Biochemist: The target is an SLH domain-containing protein from Bacillota: MLKALKRKALCWLVLTLALLEAAVPARADDAVLGRVGAGETPAPKEAHWAWAPAKALLDAGIGGAELRAALESETGLNRAITPLEWNAYVARAVGEEPGAGETGGRRYWLYAYTADEAGGGRSVVSRGYAAAGLAKIGNMYGFISGSGGALEHLRRFKDWGWLEEKGYAGPCEEMAAAGILTGYPDGTLRPEAPLTRGEAAALLKGWFEYWEKLQGKKRGRH

The starting design is a 90-residue minibinder: SESEMLNEQMEEVGYRILFVLREKIDAKVAKDPSNKEEMEKIFEKINEKVEKVIKLYKDEEGDPKEIAEEIEQTVKDIISLIAELTALLQ

Folding the sequences together gives this model.
């Protein structure tokens, strides 16, 4: 009885999924990833601007050996994060194992929003995808809410249109409004650019702090 | 076992549904944000129901008849909410 009902109920949801997938708009290919102008490195004795967020992730057990090595090099925080490395950081931040959802299973969307840009197989993660992915994961955990708006925070940036073309604009608007996704001094977001390890650390730390703020920590903050 | 396989399949299908709906909502809002708040509320309800049915599949302690009734009702709720959301995605 119960098993027969479980098979029937599963079949109804499989059919529903098939109908939804048949109507899904095709994703635009990201034909140009990894073209980033040379990033500046800090002077040999100055800390990189992302040193503090990177250290915070390492101290929390979220960063790995690659992030630790990046803190110790002159250029490591300016190098692109790999998709699997990014997935590992985000998974640890939410209390999951690295690679969660890669082969399907309980947290399928966690992998899809961190490591599977344009069907996977990429060697880099774009800034826009990473920001959109964190926003979607935050929505799944219930701390990033949909508010009405005309994308007013994103439209301030000269290059926001790439986010719209990829379908990332909605998710990224709240990230920008919260100050998690920030622009460069020249008025750009550079959303198609490869995410560096320093940027990844800053983005994830800001996103996690926003989560903690909205959960209203039980310690009775003011 | 068949029970473990059904649990894994329901979890995979449930989260895949949430993924596809998230993509559709984001694509719609990018073009037309006028129903963003309503779509997000419906999505939140769907998410809660998906998590509930996944738990019900794994429940080995409850009364099998009551679990079966809750699964059936929860799946009906999911399908109805998806239909409601789909109308806004048009």
């Amino acid at each position: 009885m119960l098993k027969a009902l479980k098979r029937k109920a599963l079949c109804w949801l499989v059919l529903t999924l098939a109908l939804l997938e048949a109507a899904v708009p095709a994703r635009a290919d990201d034909a140009v990833l990894g073209r980033v102008g040379a990033g500046e490195t800090p002077a040999p004795k100055e800390a990189h601007w992302a040193w503090a967020p990177a250290k915070a992730l390492l101290d929390a057990g979220i960063g790995g050996a690659e992030l630790r090595a990046a803190l110790e090099s002159e250029t490591g925080l300016n190098r692109a994060i790999t998709p699997l490395e990014w997935n590992a950081y985000v998974a640890r931040a939410v209390g999951e194992e690295p690679g969660a959802g890669e082969t399907g299973g309980r947290r399928y969307w966690l992998y899809a929003y961190t490591a599977d840009e344009a069907g996977g197989g990429r060697s880099v993660v774009s800034r826009g995808y990473a920001a959109a992915g964190l926003a979607k994961i935050g929505n799944m955990y219930g701390f990033i809410s949909g508010s009405g708006g005309a994308l007013e925070h994103l439209r301030r940036f000269k290059d926001w249109g790439w986010l719209e073309e990829k379908g990332y604009a909605g998710p990224c608007e709240e990230m920008a409004a919260a100050g998690i996704l920030t622009g460069y001094p020249d008025g750009t977001l550079r959303p198609e650019a490869p995410l560096t390890r320093g940027e990844a650390a800053a983005l994830l730390k800001g996103w996690f702090e926003y989560w903690e703020k909205l959960q209203g920590k039980k310690r009775g903050r003011h | 076992s068949e029970s473990e396989m059904l649990n894994e399949q329901m979890e995979e299908v449930g989260y895949r549904i949430l993924f596809v709906l998230r993509e559709k909502i984001d694509a719609k809002v990018a073009k037309d944000p006028s129903n963003k708040e309503e779509m997000e509320k419906i999505f939140e309800k769907i998410n809660e129901k998906v998590e509930k049915v996944i738990k019900l599949y794994k429940d080995e302690e409850g009364d099998p008849k009551e679990i079966a009734e809750e699964i059936e009702q929860t799946v009906k709720d999911i399908i109805s909410l998806i239909a409601e959301l789909t109308a806004l995605l048009q």

How does it sit?

Structural biologist: Every structure and outcome here is computed, and none is measured. The binder has three helices. Its first lays Met10, Val13, Ile17, Val20 and Leu21 along a hydrophobic target helix bearing Leu10, Leu13, Leu17 and Leu20, and its third flanks that same helix. Binder Phe19 rests against the target's Tyr108, Ala112 and Tyr113, while the binder's second helix reaches target Asn139 and the loop around Gly146.

Biochemist: Which way is L6D+P33L+E37L predicted to shift affinity?

Structural biologist: Downward. Originally, binder Leu6 leans on target Arg7, Pro33 in a binder loop grazes target Gly149, and binder Glu37 hydrogen-bonds to the backbone of target Gly148. The mutant cannot be placed reliably on the target, so its contacts are unknown. Leucine cannot make glutamate's hydrogen bond, and aspartate sits poorly in helices, but no single edit can be blamed. We keep the start as the working design.

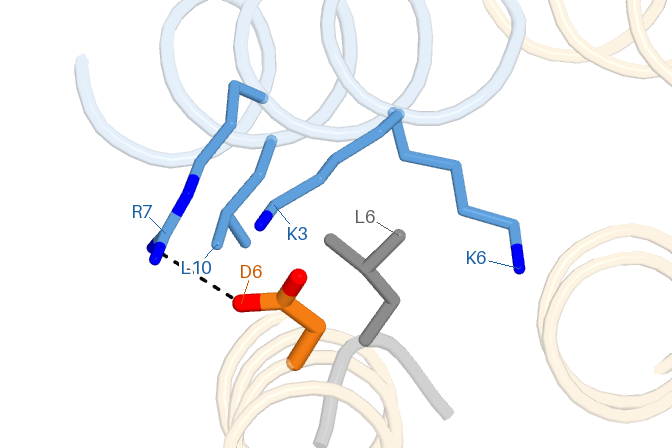
L6D near target Lys3, Lys6, Arg7 and Leu10, with the old side chain gray, the new one orange and the target's residues blue. These views use one predicted model apiece and draw its polar contacts as dashes; the discussion ignores those that don't recur across predictions.

Biochemist: How does V20T+V75A+I82T alter recognition of the target?

Structural biologist: Predicted recognition is about the same. Binder Thr20, in the first helix, still meets target Leu20, and Thr82, in the third, keeps target Thr16 and Leu20. Binder position 75 moves from target Leu13 to Trp12, while binder Ile78 picks up Leu13. Threonine's branched shape and this repacking may preserve the fit. The edits are set aside.

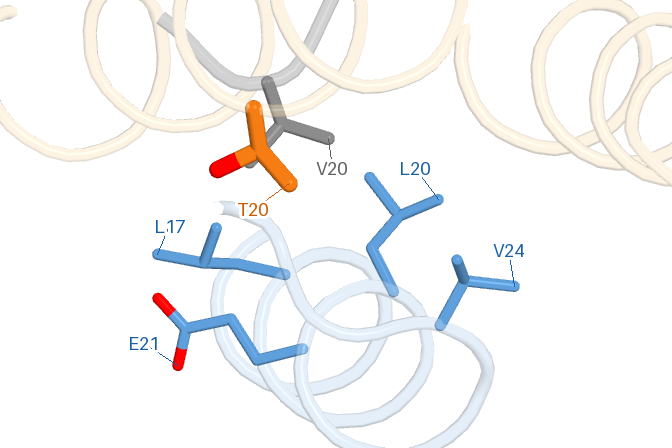
V20T among target Leu17, Leu20, Glu21 and Val24.

Biochemist: Is E23D likely to strengthen binding?

Structural biologist: No, it is probably neutral. Glu23, in the binder's first helix, forms a salt bridge with target Lys136, whereas the shorter aspartate finds no lasting partner. That bridge apparently contributes little, and Glu23 stays.

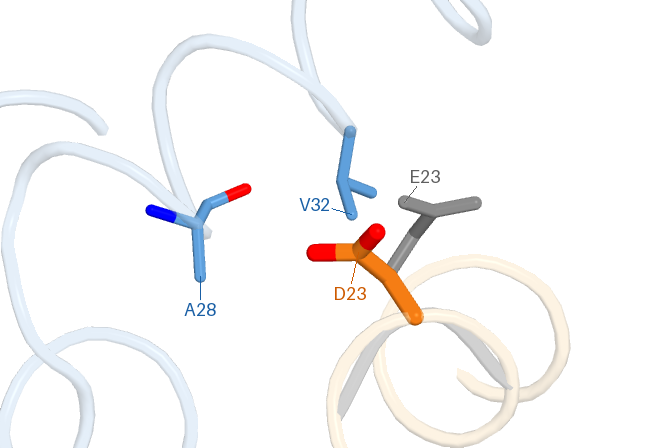
E23D with target Ala28 and Val32, the old binder overlaid on the new pose.

Biochemist: Suppose someone swaps in K24L. Would that be an upgrade?

Structural biologist: Yes, a predicted upgrade. Binder Lys24, in the first helix, lies against target Leu20 and hydrogen-bonds to its backbone. Leucine instead nestles against target Ala23 and Val24, and the binder shifts its pose. An uncharged side chain plausibly suits this greasy patch better. K24L enters the working design.

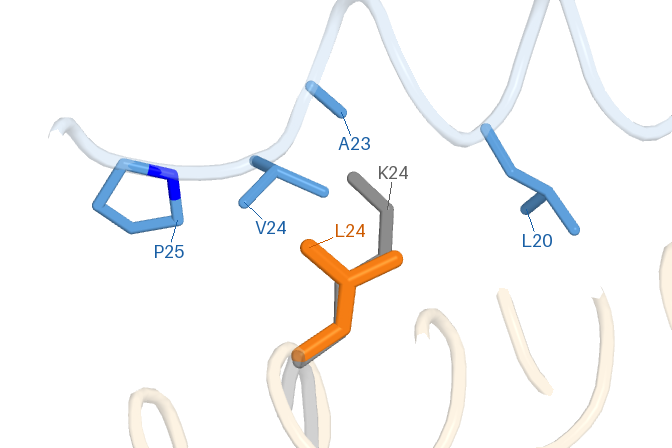
K24L beside target Leu20, Ala23, Val24 and Pro25, the old binder overlaid on the new pose.

Biochemist: In which direction should E23M+E44S+E51H move affinity?

Structural biologist: Sharply upward, by prediction. In the shifted pose, binder Glu23 pairs with target Arg27. Methionine instead lies among target Tyr113, Lys136, Asn139 and Met140, its backbone hydrogen-bonding to Tyr113. In the binder's second helix, Glu44 only brushes target Gly104 and Ser44 has no steady partner, while position 51 goes from unengaged to a histidine that hydrogen-bonds to target Glu164. Binder Phe19, Arg22 and Lys31 also gain contacts. Flexible methionine may fill a hollow, and histidine may suit an acidic neighbour, but their shares cannot be separated. All three edits are carried forward.

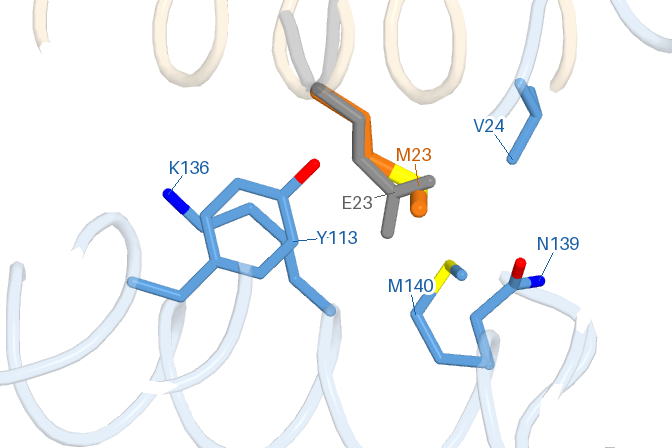
E23M with target Val24, Tyr113, Lys136, Asn139 and Met140, the old binder overlaid on the new pose.

Biochemist: What does A27L do to recognition?

Structural biologist: Modelled recognition improves. Binder Ala27, further along the first helix, touches only target Tyr108. Leucine keeps that contact and reaches target Pro25, Trp109 and Tyr113, probably filling space among the rings that a methyl group leaves empty. It joins the working design.

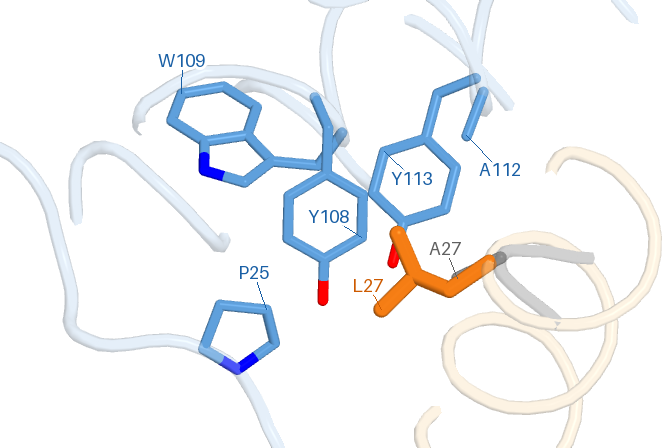
A27L among target Pro25, Tyr108, Trp109, Ala112 and Tyr113.

Biochemist: Should we expect tighter binding from A30T?

Structural biologist: No, it is likely neutral. Binder Ala30, a helical turn onward, rests on target Ala112. Threonine retains that and adds a hydrogen bond to target Asp116. Such a bond may only replace ones made with water, so alanine remains.

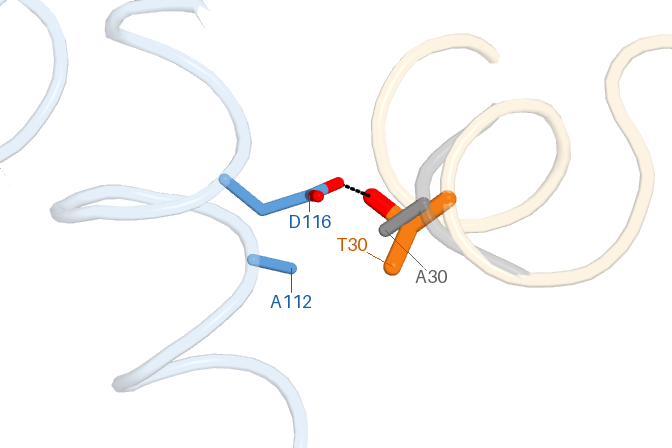
A30T beside target Ala112 and Asp116.

Biochemist: Would swapping in R16Y be an upgrade?

Structural biologist: No, a predicted downgrade. Arg16, in the binder's first helix, lies against target Leu17 and Ser147 and forms a salt bridge with target Glu21. Tyrosine keeps Leu17, meets target Gly146 and hydrogen-bonds to target Glu21 and Arg27, but binder Val20 loses touch with Glu21. Neutral hydrogen bonds seem a poor exchange for the charge pair. Arg16 stays.

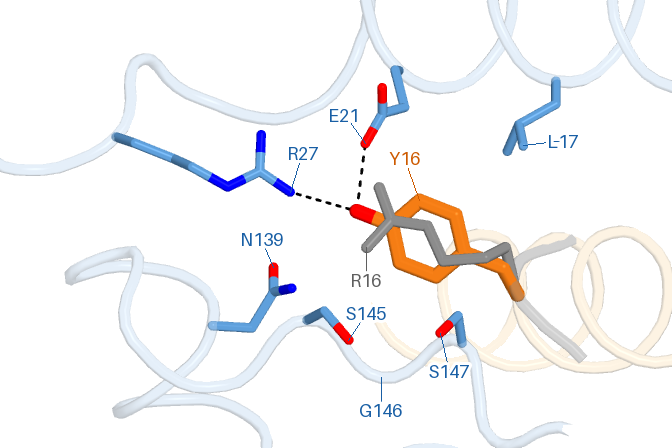
R16Y with target Leu17, Glu21, Arg27, Gly146 and Ser147.

Biochemist: Where does the prediction put affinity with E11Y?

Structural biologist: About where it is. Glu11, in the binder's first helix, touches Gly149 in a target loop, and tyrosine extends the contact to target Ala150. Those small residues probably offer a ring little to bury against. The edit is not kept.

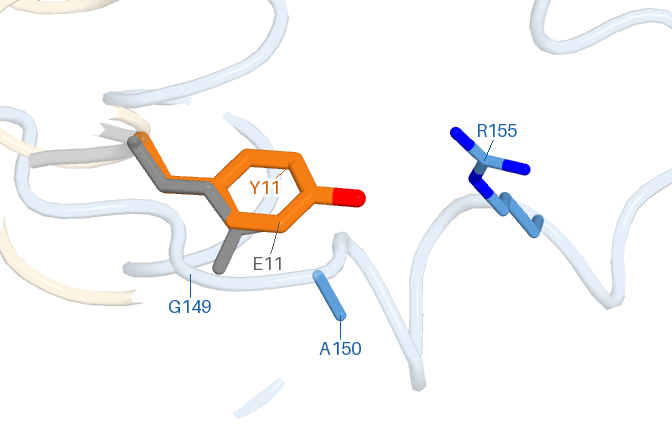
E11Y near target Gly149, Ala150 and Arg155.

Biochemist: How does L24M affect recognition?

Structural biologist: It is essentially unchanged in the prediction. Binder Leu24 sits snugly against target Ala23 and Val24, whereas methionine only skims these and target Leu20. Binder Val20 also loses target Glu21. The looser fit carries no clear cost, suggesting that nonpolar character matters more here than exact shape. Leucine is retained.

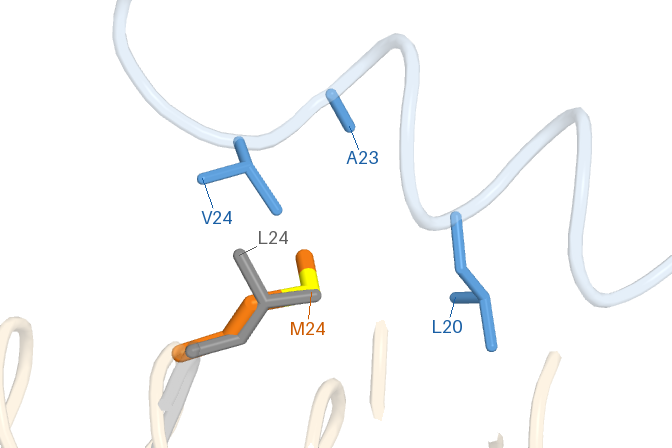
L24M beside target Leu20, Ala23 and Val24.

Biochemist: Is Q9L+E11D+I78E likely to strengthen binding?

Structural biologist: No, it is probably neutral. In the binder's first helix, Leu9 touches target Leu10 as glutamine does, and Asp11 keeps target Gly149. In its third, Glu78 leans on target Leu13, which isoleucine only grazes. Binder Ile79 gains Leu13 too, while binder Val13 loses target Val14. These small changes may offset one another, and the working design stands.

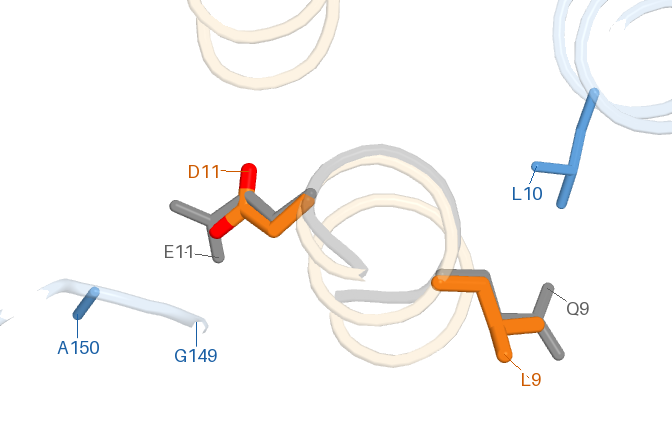
E11D and Q9L with target Leu10, Gly149 and Ala150.

Biochemist: Suppose E72G goes in. Is that an upgrade?

Structural biologist: No, the prediction is more of a wash. Glu72, in the binder's third helix, rests against target Leu5, which glycine scarcely reaches. That contact seems dispensable, perhaps because binder Ala68 and Ile71 also cover Leu5. Glu72 stays.

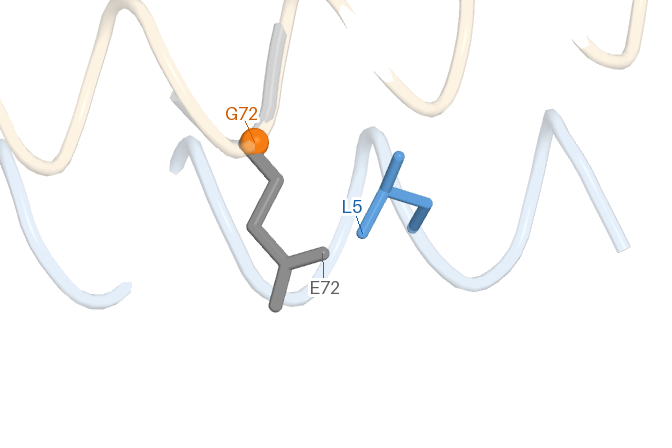
E72G next to target Leu5.

Biochemist: Which way would F43D push affinity?

Structural biologist: Steeply downward, as computed. Phe43, in the binder's second helix, lies over target Lys166 and Gly167, while aspartate holds no stable contact. Binder Asn47 also loses its hydrogen bonds to the backbone of target Glu164 and Glu165, and binder His51 stops resting on Glu164. New contacts from binder Glu11 and Lys36 do not compensate. The ring probably seats this helix, and a negative charge near those glutamates may add repulsion. We keep Phe43.

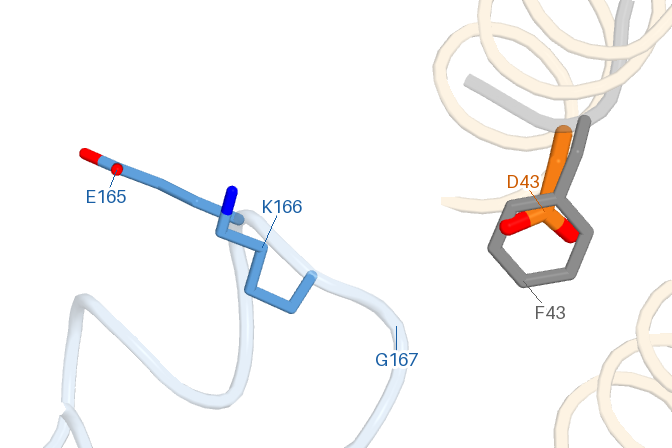
F43D near target Glu165, Lys166 and Gly167.

Biochemist: How does Y15Q+F19Y+I82Q change recognition?

Structural biologist: Predicted recognition becomes far worse, and the pose shifts. Binder position 15 leaves target Leu151 for Trp109 and Met140. Binder Phe19 now normally sits among target Ala135, Lys136, Asn139, Gly146 and Pro171, but tyrosine ends up by target Tyr108, Trp109, Ala112, Tyr113 and Met140. Binder Gln82 keeps isoleucine's partners, target Thr16 and Leu20, while binder Arg22 loses target Lys166 and Tyr168. The added hydroxyl may not suit the phenylalanine's pocket, though the other edits could also be responsible. None is kept.

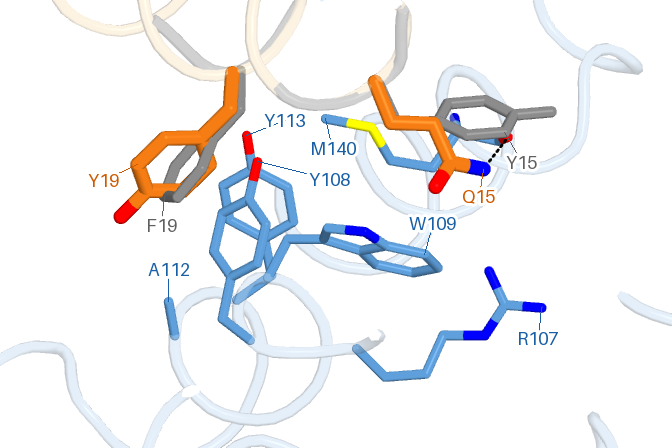
F19Y and Y15Q with target Tyr108, Trp109, Ala112, Tyr113 and Met140, the old binder overlaid on the new pose.

Biochemist: Is binding likely to be stronger with E11D+I17V+F19I?

Structural biologist: No, it is probably much weaker. All three sit in the binder's first helix. Asp11 still touches target Gly149, but Val17 keeps only target Leu17, giving up Leu13. Ile19 retains target Gly146 and Pro171 while losing Ala135, Lys136 and Asn139. Binder Asn47 also loses its bond to target Glu165. E11D is tolerated in another combination, so I suspect the smaller hydrophobic side chains underfill the interface, though neither is tested alone. The working design stays as it is.

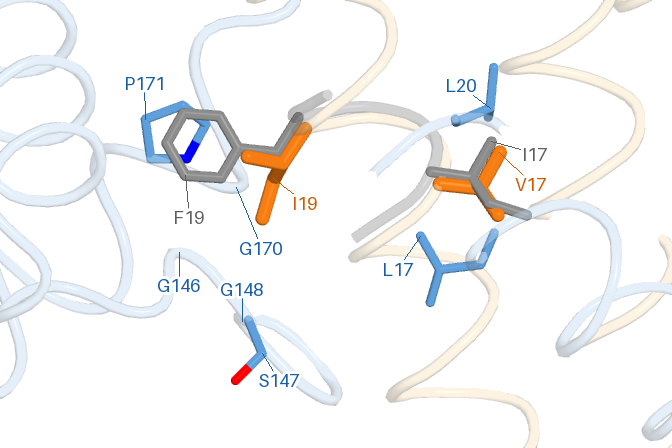
F19I and I17V with target Leu17, Leu20, Gly146, Ser147 and Pro171.

Biochemist: Would putting in L24K be an upgrade?

Structural biologist: No, a modelled downgrade. Restoring the binder's lysine brings back the contact and backbone hydrogen bond with target Leu20, but gives up target Ala23 and Val24. With leucine and methionine faring alike, this supports a nonpolar preference here. Leu24 stays.

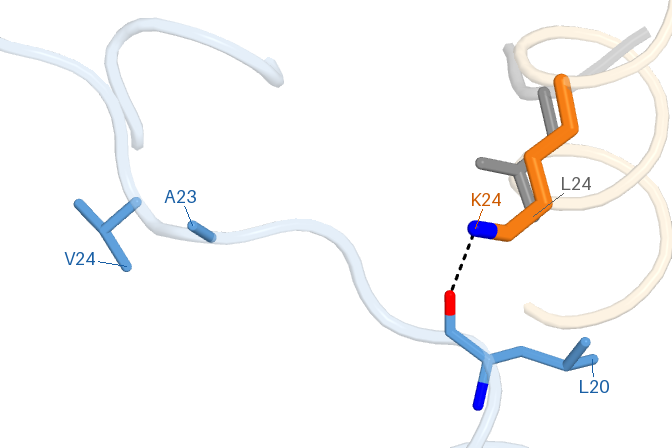
L24K beside target Leu20, Ala23 and Val24.

Biochemist: Which design comes out best overall?

Structural biologist: The one carrying E23M+K24L+A27L+E44S+E51H. It is predicted to bind far better than the start, with a confidently modelled interface.

Its sequence is: SESEMLNEQMEEVGYRILFVLRMLIDLKVAKDPSNKEEMEKIFSKINEKVHKVIKLYKDEEGDPKEIAEEIEQTVKDIISLIAELTALLQ

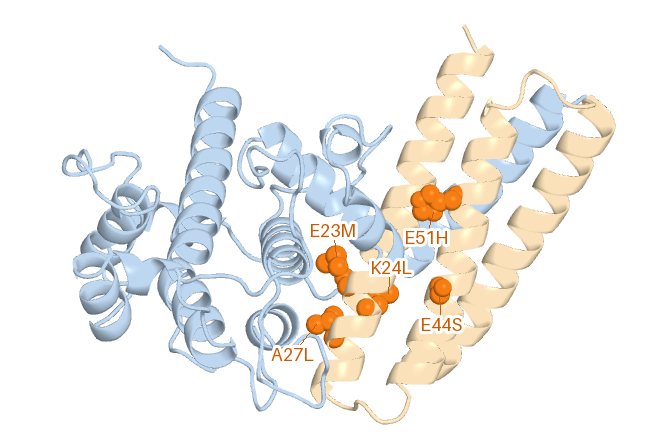
The whole final complex, with the target pale blue, the binder pale orange and side chains that differ from the start as orange spheres.

Biochemist: So what does this target want from a binder?

Structural biologist: The predictions favor a long helix that covers the target's leucine-rich stretch with hydrophobic residues such as binder Val13 and Ile17, and pairs binder Arg16 with target Glu21. Further along, they favor leucine or methionine at binder position 24, against target Ala23 and Val24, and leucine at 27, among the target's aromatic rings. On the second helix, binder Phe43 appears to anchor the contact with target Lys166 and Gly167. Binder Met23, against target Tyr113 and Met140, and His51, by target Glu164, look useful but are supported only as a group with Ser44. Binder Phe19 is worth preserving, although both mutants that replace it carry other edits.

The predictions argue against lysine at binder position 24, tyrosine at 16 and aspartate at 43, and against the combination L6D+P33L+E37L. Binder positions 11, 30 and 72 tolerate the substitutions tried, but extra contacts at 11 and 30 bring no predicted gain.